# Antibody Fv mutations against a GatB/Yqey domain protein

The target is a GatB/Yqey domain protein from the Microgenomates group.

Target sequence: MIAKTLQTKIGEAMKAHDETRTSTLRLLLSAFNYEQINKQHDLTEEEELAVIRREAKKRKEAVEMYKGAGADDRATKEEAELAILQEYLPPEMGEEELAKIIDEAFTQRKSSRIC

Starting Fv, numbered sequentially along each chain: VH: QVQLVQSGAEVKKPGSSVKVSCKASGGTSNNLAISWVRQAPGQGLEWMGWIATIFDYINYAQKFQGRVIITADESSNTAYMELNSLKSEDTAVYYCAKGPEDLYNGRSYYSDEGFNIWGQGTMVTVSS VL: DIVLTQTPLSLPVSLGDQASISCRSSQSLLDKYGDNSLHWYLQKPGQSPKLLIYKASNRYSGVPDRFSGSGSGTDFTLKISRVEAEDLGVYFCSQRKSIHSTTFGAGTKLELK

Modelled complex:
Amino acid sequence: MIAKTLQTKIGEAMKAHDETRTSTLRLLLSAFNYEQINKQHDLTEEEELAVIRREAKKRKEAVEMYKGAGADDRATKEEAELAILQEYLPPEMGEEELAKIIDEAFTQRKSSRIC
Amino acid sequence: QVQLVQSGAEVKKPGSSVKVSCKASGGTSNNLAISWVRQAPGQGLEWMGWIATIFDYINYAQKFQGRVIITADESSNTAYMELNSLKSEDTAVYYCAKGPEDLYNGRSYYSDEGFNIWGQGTMVTVSS
Amino acid sequence: DIVLTQTPLSLPVSLGDQASISCRSSQSLLDKYGDNSLHWYLQKPGQSPKLLIYKASNRYSGVPDRFSGSGSGTDFTLKISRVEAEDLGVYFCSQRKSIHSTTFGAGTKLELK
């Protein structure tokens, strides 16, 4: 279960002085806790992945909006957090889809069709 | 709970402009993420564009590009939609609407959960 | 833009009937995160639209359980198990596959026979 290892992973990131990873994993732990309260049971592996996908989607959409607004430094911060969350997702959904979405955001800033 | 209150009905001549306001109240955040949707009499809903102030982001539907200007004033929690070069077919009820937002440690994200809050609508009539 | 096609455009019913409304999308609304970006609204006469169902199948807070949504990808259905008088009005589907834009279906008018 991913939730059982998060505290260890946060501690490792703190020791490595990886502030972005530390804060991202703390936000993920908070999201697991809110979901567990809402569902009133411990999360299954499938439910954990659904939470991670939801958290990743938030960052991806933030990247798209910040890039559309020309706020590249804020977009880069969201990209770094997205990459950390993608480490916990199946590979075929993470790397290829992320790269495609980033390319589309750069090439289609004014388009209402970015699918 | 957040409420969206819009400015009153307007009667306009062809070729003029209208600016509709949408004030958000009852929330805990100064962030504005507002869509504008219109409905001609007896017809369906037509999305015009949206603004998300946290991201400094604005986008318009292609049909309205060049005629619509969406702005926001975070200090008054008010969004505005201005439609220029009015024609009779612009006669419609204009709605503002918003979806949910998540706020973590001073950061805001928007959930794709539809428009859960709508303004009361503003009738704009364009006639000679 | 993604086109949403609703059928039927008018649905005459008697109170107590089951009603079923279809929304078909020109492109898949299923994203890589497992969400279908399709939402359902009811607009009662003289009122603003109200959210009923989000992400294809989730009832919004306060929506009676006689409303249910189903479907994935391109084909979606809203069902009302027993139509009540307060359910009369126009039903719209909407999509937000891309954060940049939203589109609506043309609407389905639920009305008494």

All structures here are models, and every effect on binding is predicted rather than measured.

## 1. Heavy Tyr57→Leu and light Tyr33→Gln

Heavy Tyr57 rests on target Met65, while light Tyr33 lies against target Arg53, Ala56, Lys57 and Lys60. Predicted affinity falls steeply relative to the starting design, which is retained. The candidate has no reliably modeled placement. Losing aromatic surface may be responsible, but the two mutations cannot be separated.

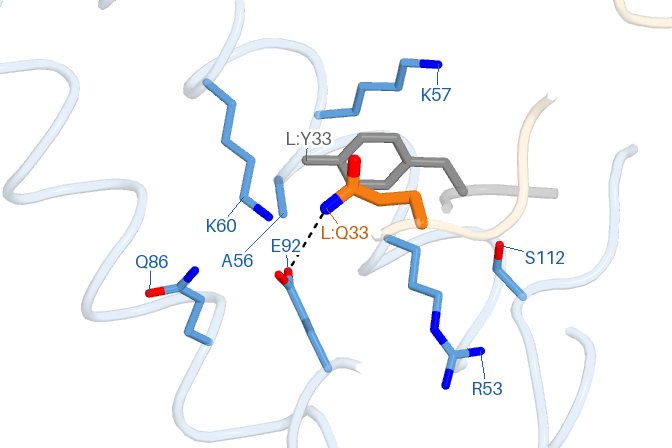
Light Tyr33→Gln near target Arg53, Ala56, Lys57 and Lys60, with the old side chain gray, the new one orange and target residues blue. Each close-up shows one of several predicted models, with close polar atoms joined by dashes; the text follows the consensus of the predictions, so the two can differ.

## 2. Light Gln27→Val

Light Gln27, in CDR-L1, makes no lasting contact with the target. The prediction is essentially unchanged, and the starting design stays. Valine makes no lasting contact either, which probably explains the indifference.

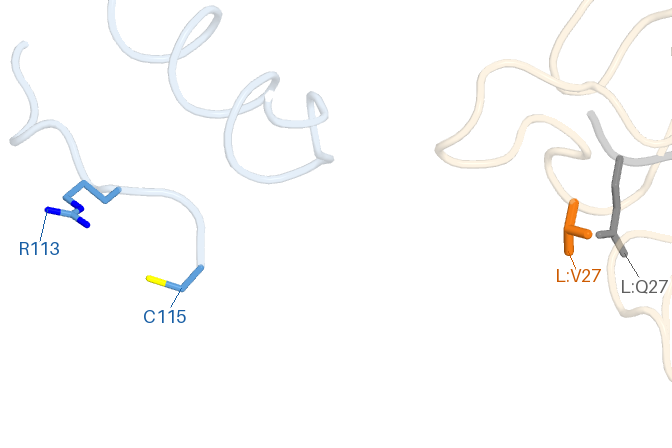
Light Gln27→Val, shown with target Arg113 and Cys115.

## 3. Heavy Phe55→Met

Heavy Phe55, in CDR-H2, sits against target Ala62, Met65 and Tyr66. The mutation is computed to be favorable, and this candidate becomes the best design so far.

Methionine covers the same residues, but the binder shifts. Heavy Tyr110 gains contact with target Met65, while heavy Tyr109 stops packing against target Arg59 and Glu78. A flexible hydrophobic chain may fit this helical patch more easily than a rigid ring.

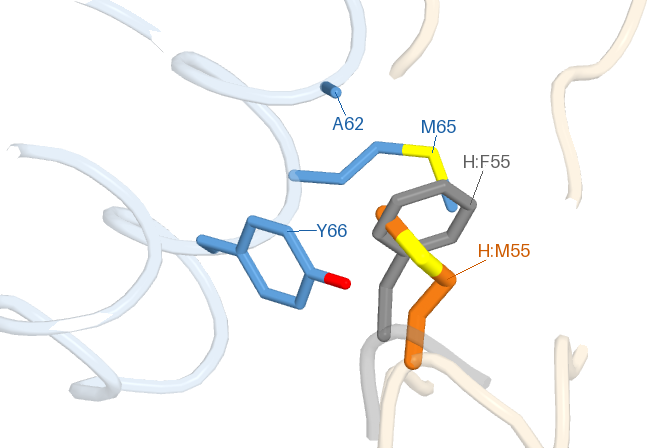
Heavy Phe55→Met beside target Ala62, Met65 and Tyr66.

## 4. Heavy Tyr109→Asp and light Ile99→Asn

Heavy Tyr109, in CDR-H3, contacts target Lys58 and Ala62 and hydrogen-bonds to Glu78. Light Ile99, in CDR-L3, meets target Glu61 and Met65. The candidate comes out far behind in the prediction and is discarded.

Its position on the target is uncertain. Both mutations replace packing surface with short polar groups, and aspartate might also repel target Glu78.

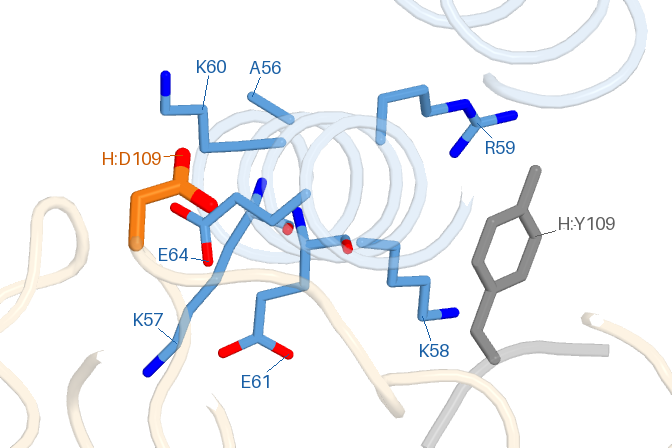
Heavy Tyr109→Asp near target Lys58, Arg59 and Glu61, with the candidate overlaid on the earlier design's pose.

## 5. Heavy Arg107→Tyr and light Ile99→Tyr

Heavy Arg107, in CDR-H3, forms salt bridges with target Glu78 and Glu81, close to the like-charged Arg59. Light Ile99 touches target Glu61 and Met65. The pair is computed to be strongly unfavorable and is dropped.

Again, no dependable binding arrangement emerges. Tyrosine cannot form the salt bridges, and a ring may crowd light position 99. Either could contribute.

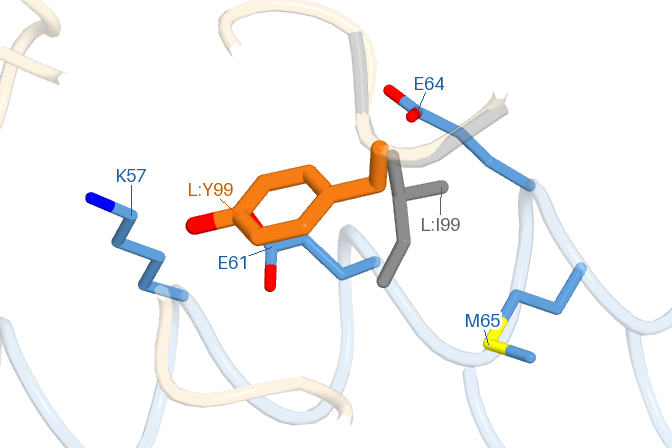
Light Ile99→Tyr near target Glu61, Glu64 and Met65, with the candidate superimposed on the earlier design's pose.

## 6. Heavy Asn105→Asp and light Ile99→Val

Heavy Asn105 only grazes target Leu27, and light Ile99 lies against target Glu61 and Met65. Predicted affinity rises, and both mutations are carried forward.

Heavy Asp105 has no persistent contact, while light Val99 keeps isoleucine's partners. Elsewhere, heavy Ile54 gains a backbone hydrogen bond to target Arg74, and heavy Tyr109 packs against target Glu78 again. The smaller valine may let the binder settle, although neither mutation is tested alone.

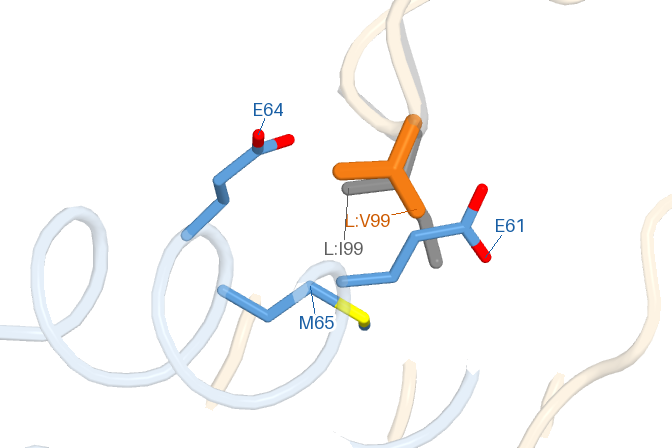
Light Ile99→Val beside target Glu61, Glu64 and Met65.

## 7. Heavy Ile54→Ser and heavy Tyr104→Val

Heavy Ile54 makes its backbone hydrogen bond to target Arg74. Heavy Tyr104 contacts target Leu27 and hydrogen-bonds to Glu55 and Arg59. This candidate comes out ahead in the prediction and becomes the best design so far.

Heavy Ser54 preserves the backbone bond. Heavy Val104 still meets target Leu27 but gives up tyrosine's hydrogen bonds. Heavy Asp105 now packs against target Leu27, and heavy Arg107 against target Lys77. However, heavy Tyr110 leaves target Met65, and heavy Asp102 approaches the like-charged target Glu55. A closer CDR-H3 fit may outweigh these costs, but the credit belongs to the pair.

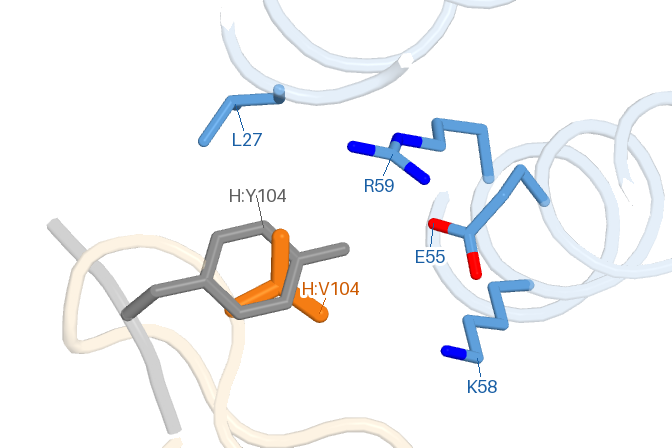
Heavy Tyr104→Val among target Leu27, Glu55, Lys58 and Arg59.

## 8. Heavy Arg107→Lys and light Val99→Leu

Heavy Arg107 bridges to target Glu78 and Glu81 and lies against Lys77, while light Val99 touches target Met65. Predicted affinity falls sharply, so neither mutation is kept.

Lysine retains the salt bridges but loses the packing on target Lys77, and leucine contacts target Glu61 and Met65. Light Arg96 loses its salt bridge to target Glu61, and light Lys55 nears the like-charged target Lys57. These changes may outweigh new contacts between heavy Tyr57 and target Gly68 and Ala69.

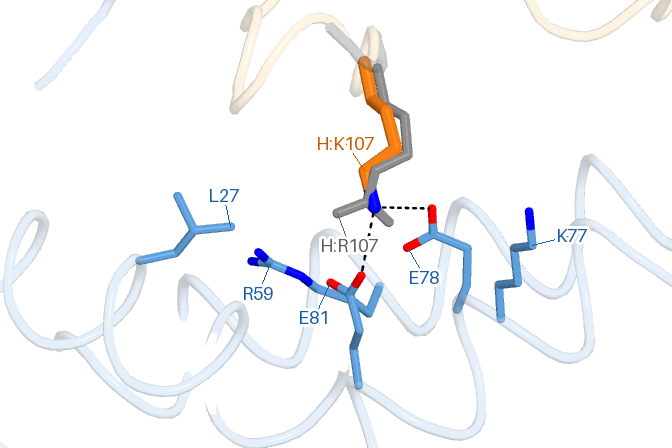
Heavy Arg107→Lys near target Arg59, Lys77, Glu78 and Glu81.

## 9. Heavy Arg107→Tyr and light Leu30→Val

Heavy Arg107 pairs with target Glu78 and Glu81, whereas light Leu30 has no regular partner. The candidate lands far behind in the prediction and is set aside.

The binder moves, leaving tyrosine only brushing target Glu78 and valine just reaching target Glu95 and Ala99. Light Lys32 also loses its salt bridge to target Glu92. Loss of charge pairing is a plausible cause, though the mutations are not tested separately.

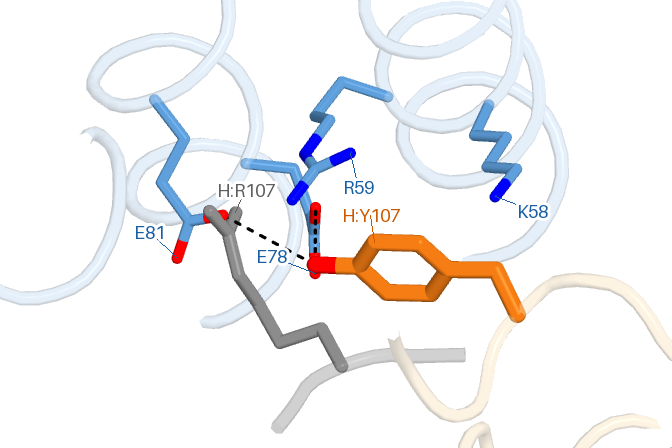
Heavy Arg107→Tyr near target Glu78 and Glu81, with the old binder overlaid on the new pose.

## 10. Light Tyr33→Val

Light Tyr33, in CDR-L1, spans target Arg53, Ala56, Lys57 and Lys60. The mutation is computed to be unfavorable, and tyrosine stays.

Valine reaches only target Arg53 and Lys57, and light Asp35 loses its salt bridge to that lysine. The ring probably supplies a broad face for the long target side chains and helps position the neighboring charge pair.

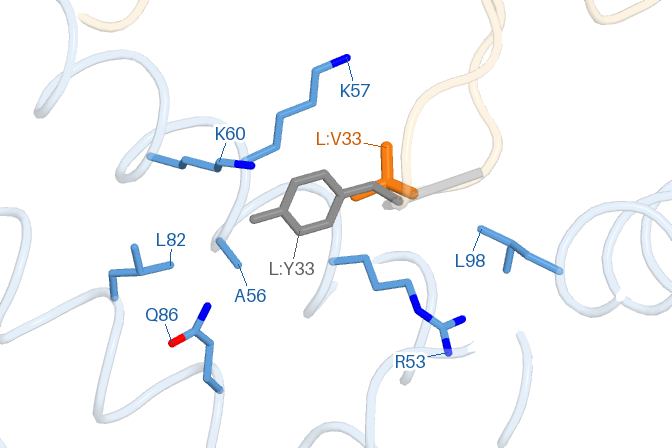
Light Tyr33→Val beside target Arg53, Ala56, Lys57 and Lys60.

## 11. Light Leu30→Thr and light Arg96→Ile

Light Leu30 has no sustained target contact, while light Arg96, in CDR-L3, forms a salt bridge with target Glu61. Predicted affinity falls markedly, and the best design so far stands.

Neither new residue engages the target. The binder shifts, and heavy Val104 and Asp105 leave target Leu27, with the valine moving to target Ala31 and Tyr34. The lost salt bridge may have helped fix the orientation.

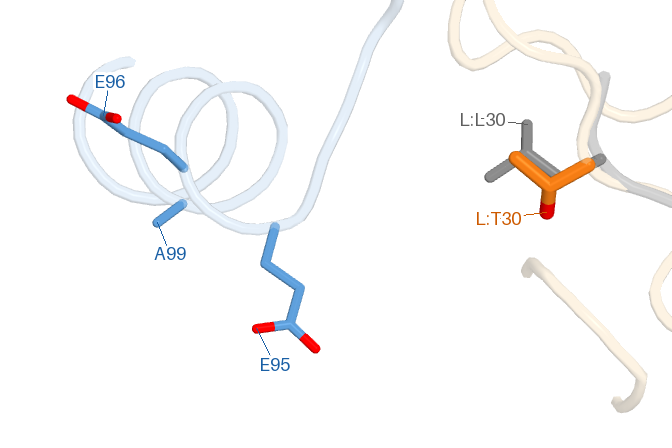
Light Leu30→Thr, shown with target Glu95, Glu96 and Ala99.

## 12. Heavy Asp112→Tyr and light Val99→Thr

Heavy Asp112 makes marginal contact with target Glu61, and light Val99 rests on target Met65. The candidate comes out behind in the prediction and is not adopted.

Tyrosine finds no stable partner, while threonine touches target Glu61 and Met65. The contacts do not explain the decline, although a hydroxyl may suit the methionine less well than a methyl does.

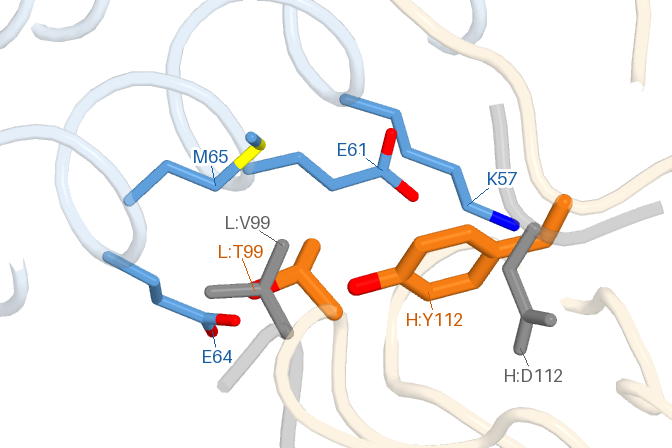
Light Val99→Thr and heavy Asp112→Tyr, shown with target Lys57, Glu61, Glu64 and Met65.

## 13. Light Tyr33→Trp and light Val99→Phe

Light Tyr33 covers target Arg53, Ala56, Lys57 and Lys60, and light Val99 meets target Met65. Together the mutations are computed to be highly unfavorable, and both are rejected.

Tryptophan misses target Ala56, while phenylalanine contacts target Glu61 and Glu64 instead of Met65. The salt bridge from light Arg96 to target Glu61 disappears. One or both larger rings may fit poorly.

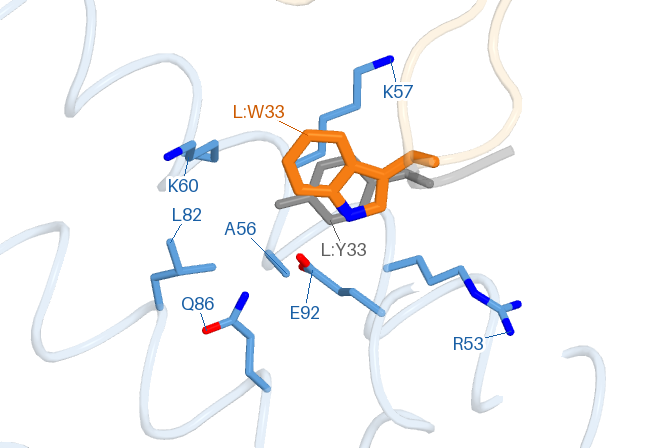
Light Tyr33→Trp beside target Arg53, Ala56, Lys57 and Lys60.

## 14. Heavy Trp50→Tyr and heavy Tyr109→Met

Heavy Trp50 lies on target Met65. Heavy Tyr109 contacts target Lys58, Ala62 and Glu78, hydrogen-bonding to the last. Predicted affinity falls a long way, and the mutations are not retained.

Heavy Tyr50 still meets target Met65, but heavy Met109 has no lasting contact. The binder shifts, giving heavy Asp105 a salt bridge to target Arg59 while breaking the one between light Lys32 and target Glu92. Losing the ring and hydroxyl at heavy position 109 is a likely contributor.

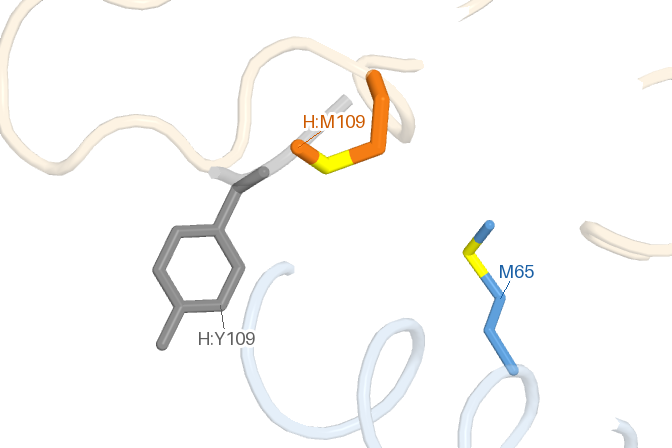
Heavy Tyr109→Met, shown with target Met65 and with the old binder superimposed on the new pose.

## Final design and target preferences

Candidate 7 is the best overall, far ahead of the start in the prediction and with a confidently modeled interface. It carries heavy Ile54→Ser, Phe55→Met, Tyr104→Val and Asn105→Asp, plus light Ile99→Val.

Final sequence: VH: QVQLVQSGAEVKKPGSSVKVSCKASGGTSNNLAISWVRQAPGQGLEWMGWIATSMDYINYAQKFQGRVIITADESSNTAYMELNSLKSEDTAVYYCAKGPEDLVDGRSYYSDEGFNIWGQGTMVTVSS VL: DIVLTQTPLSLPVSLGDQASISCRSSQSLLDKYGDNSLHWYLQKPGQSPKLLIYKASNRYSGVPDRFSGSGSGTDFTLKISRVEAEDLGVYFCSQRKSVHSTTFGAGTKLELK

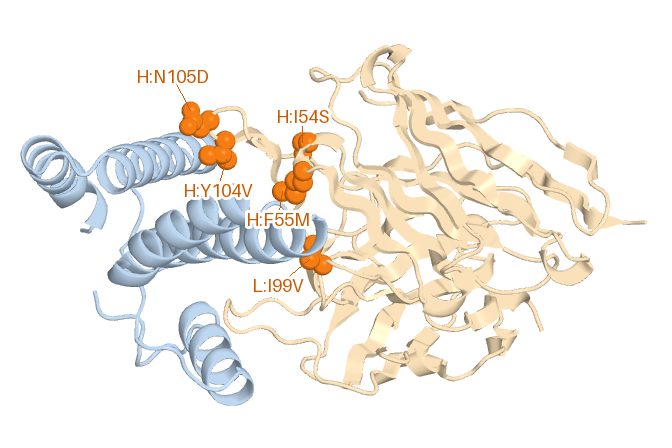
The final complex, with the target pale blue, the binder pale orange and side chains that differ from the start as orange spheres.

The predictions favor hydrophobic cover around target Met65, supplied by heavy Trp50, Met55 and Tyr57 and light Val99. Methionine is preferred to phenylalanine at heavy position 55, and a small, branched, nonpolar side chain appears to suit light position 99. Compact heavy Val104 suffices at target Leu27, and heavy Ser54 reaches target Arg74 through its backbone.

Tyrosine is favored at light position 33, along the target's Arg53–Lys60 stretch, and at heavy position 109, between target Lys58, Ala62 and Glu78. Complementary charges complete the interface: heavy Arg107 with target Glu78 and Glu81, heavy Asp102 with target Lys58, light Asp31 and Asp35 with target Lys57, light Arg96 with target Glu61, and light Lys32 with target Glu92.

The predictions argue against replacing those two tyrosines, removing light Arg96, exchanging heavy Arg107 even for lysine, or placing polar or aromatic groups at light position 99. Except for light Tyr33, these cautions rest only on paired mutations and are correspondingly less certain.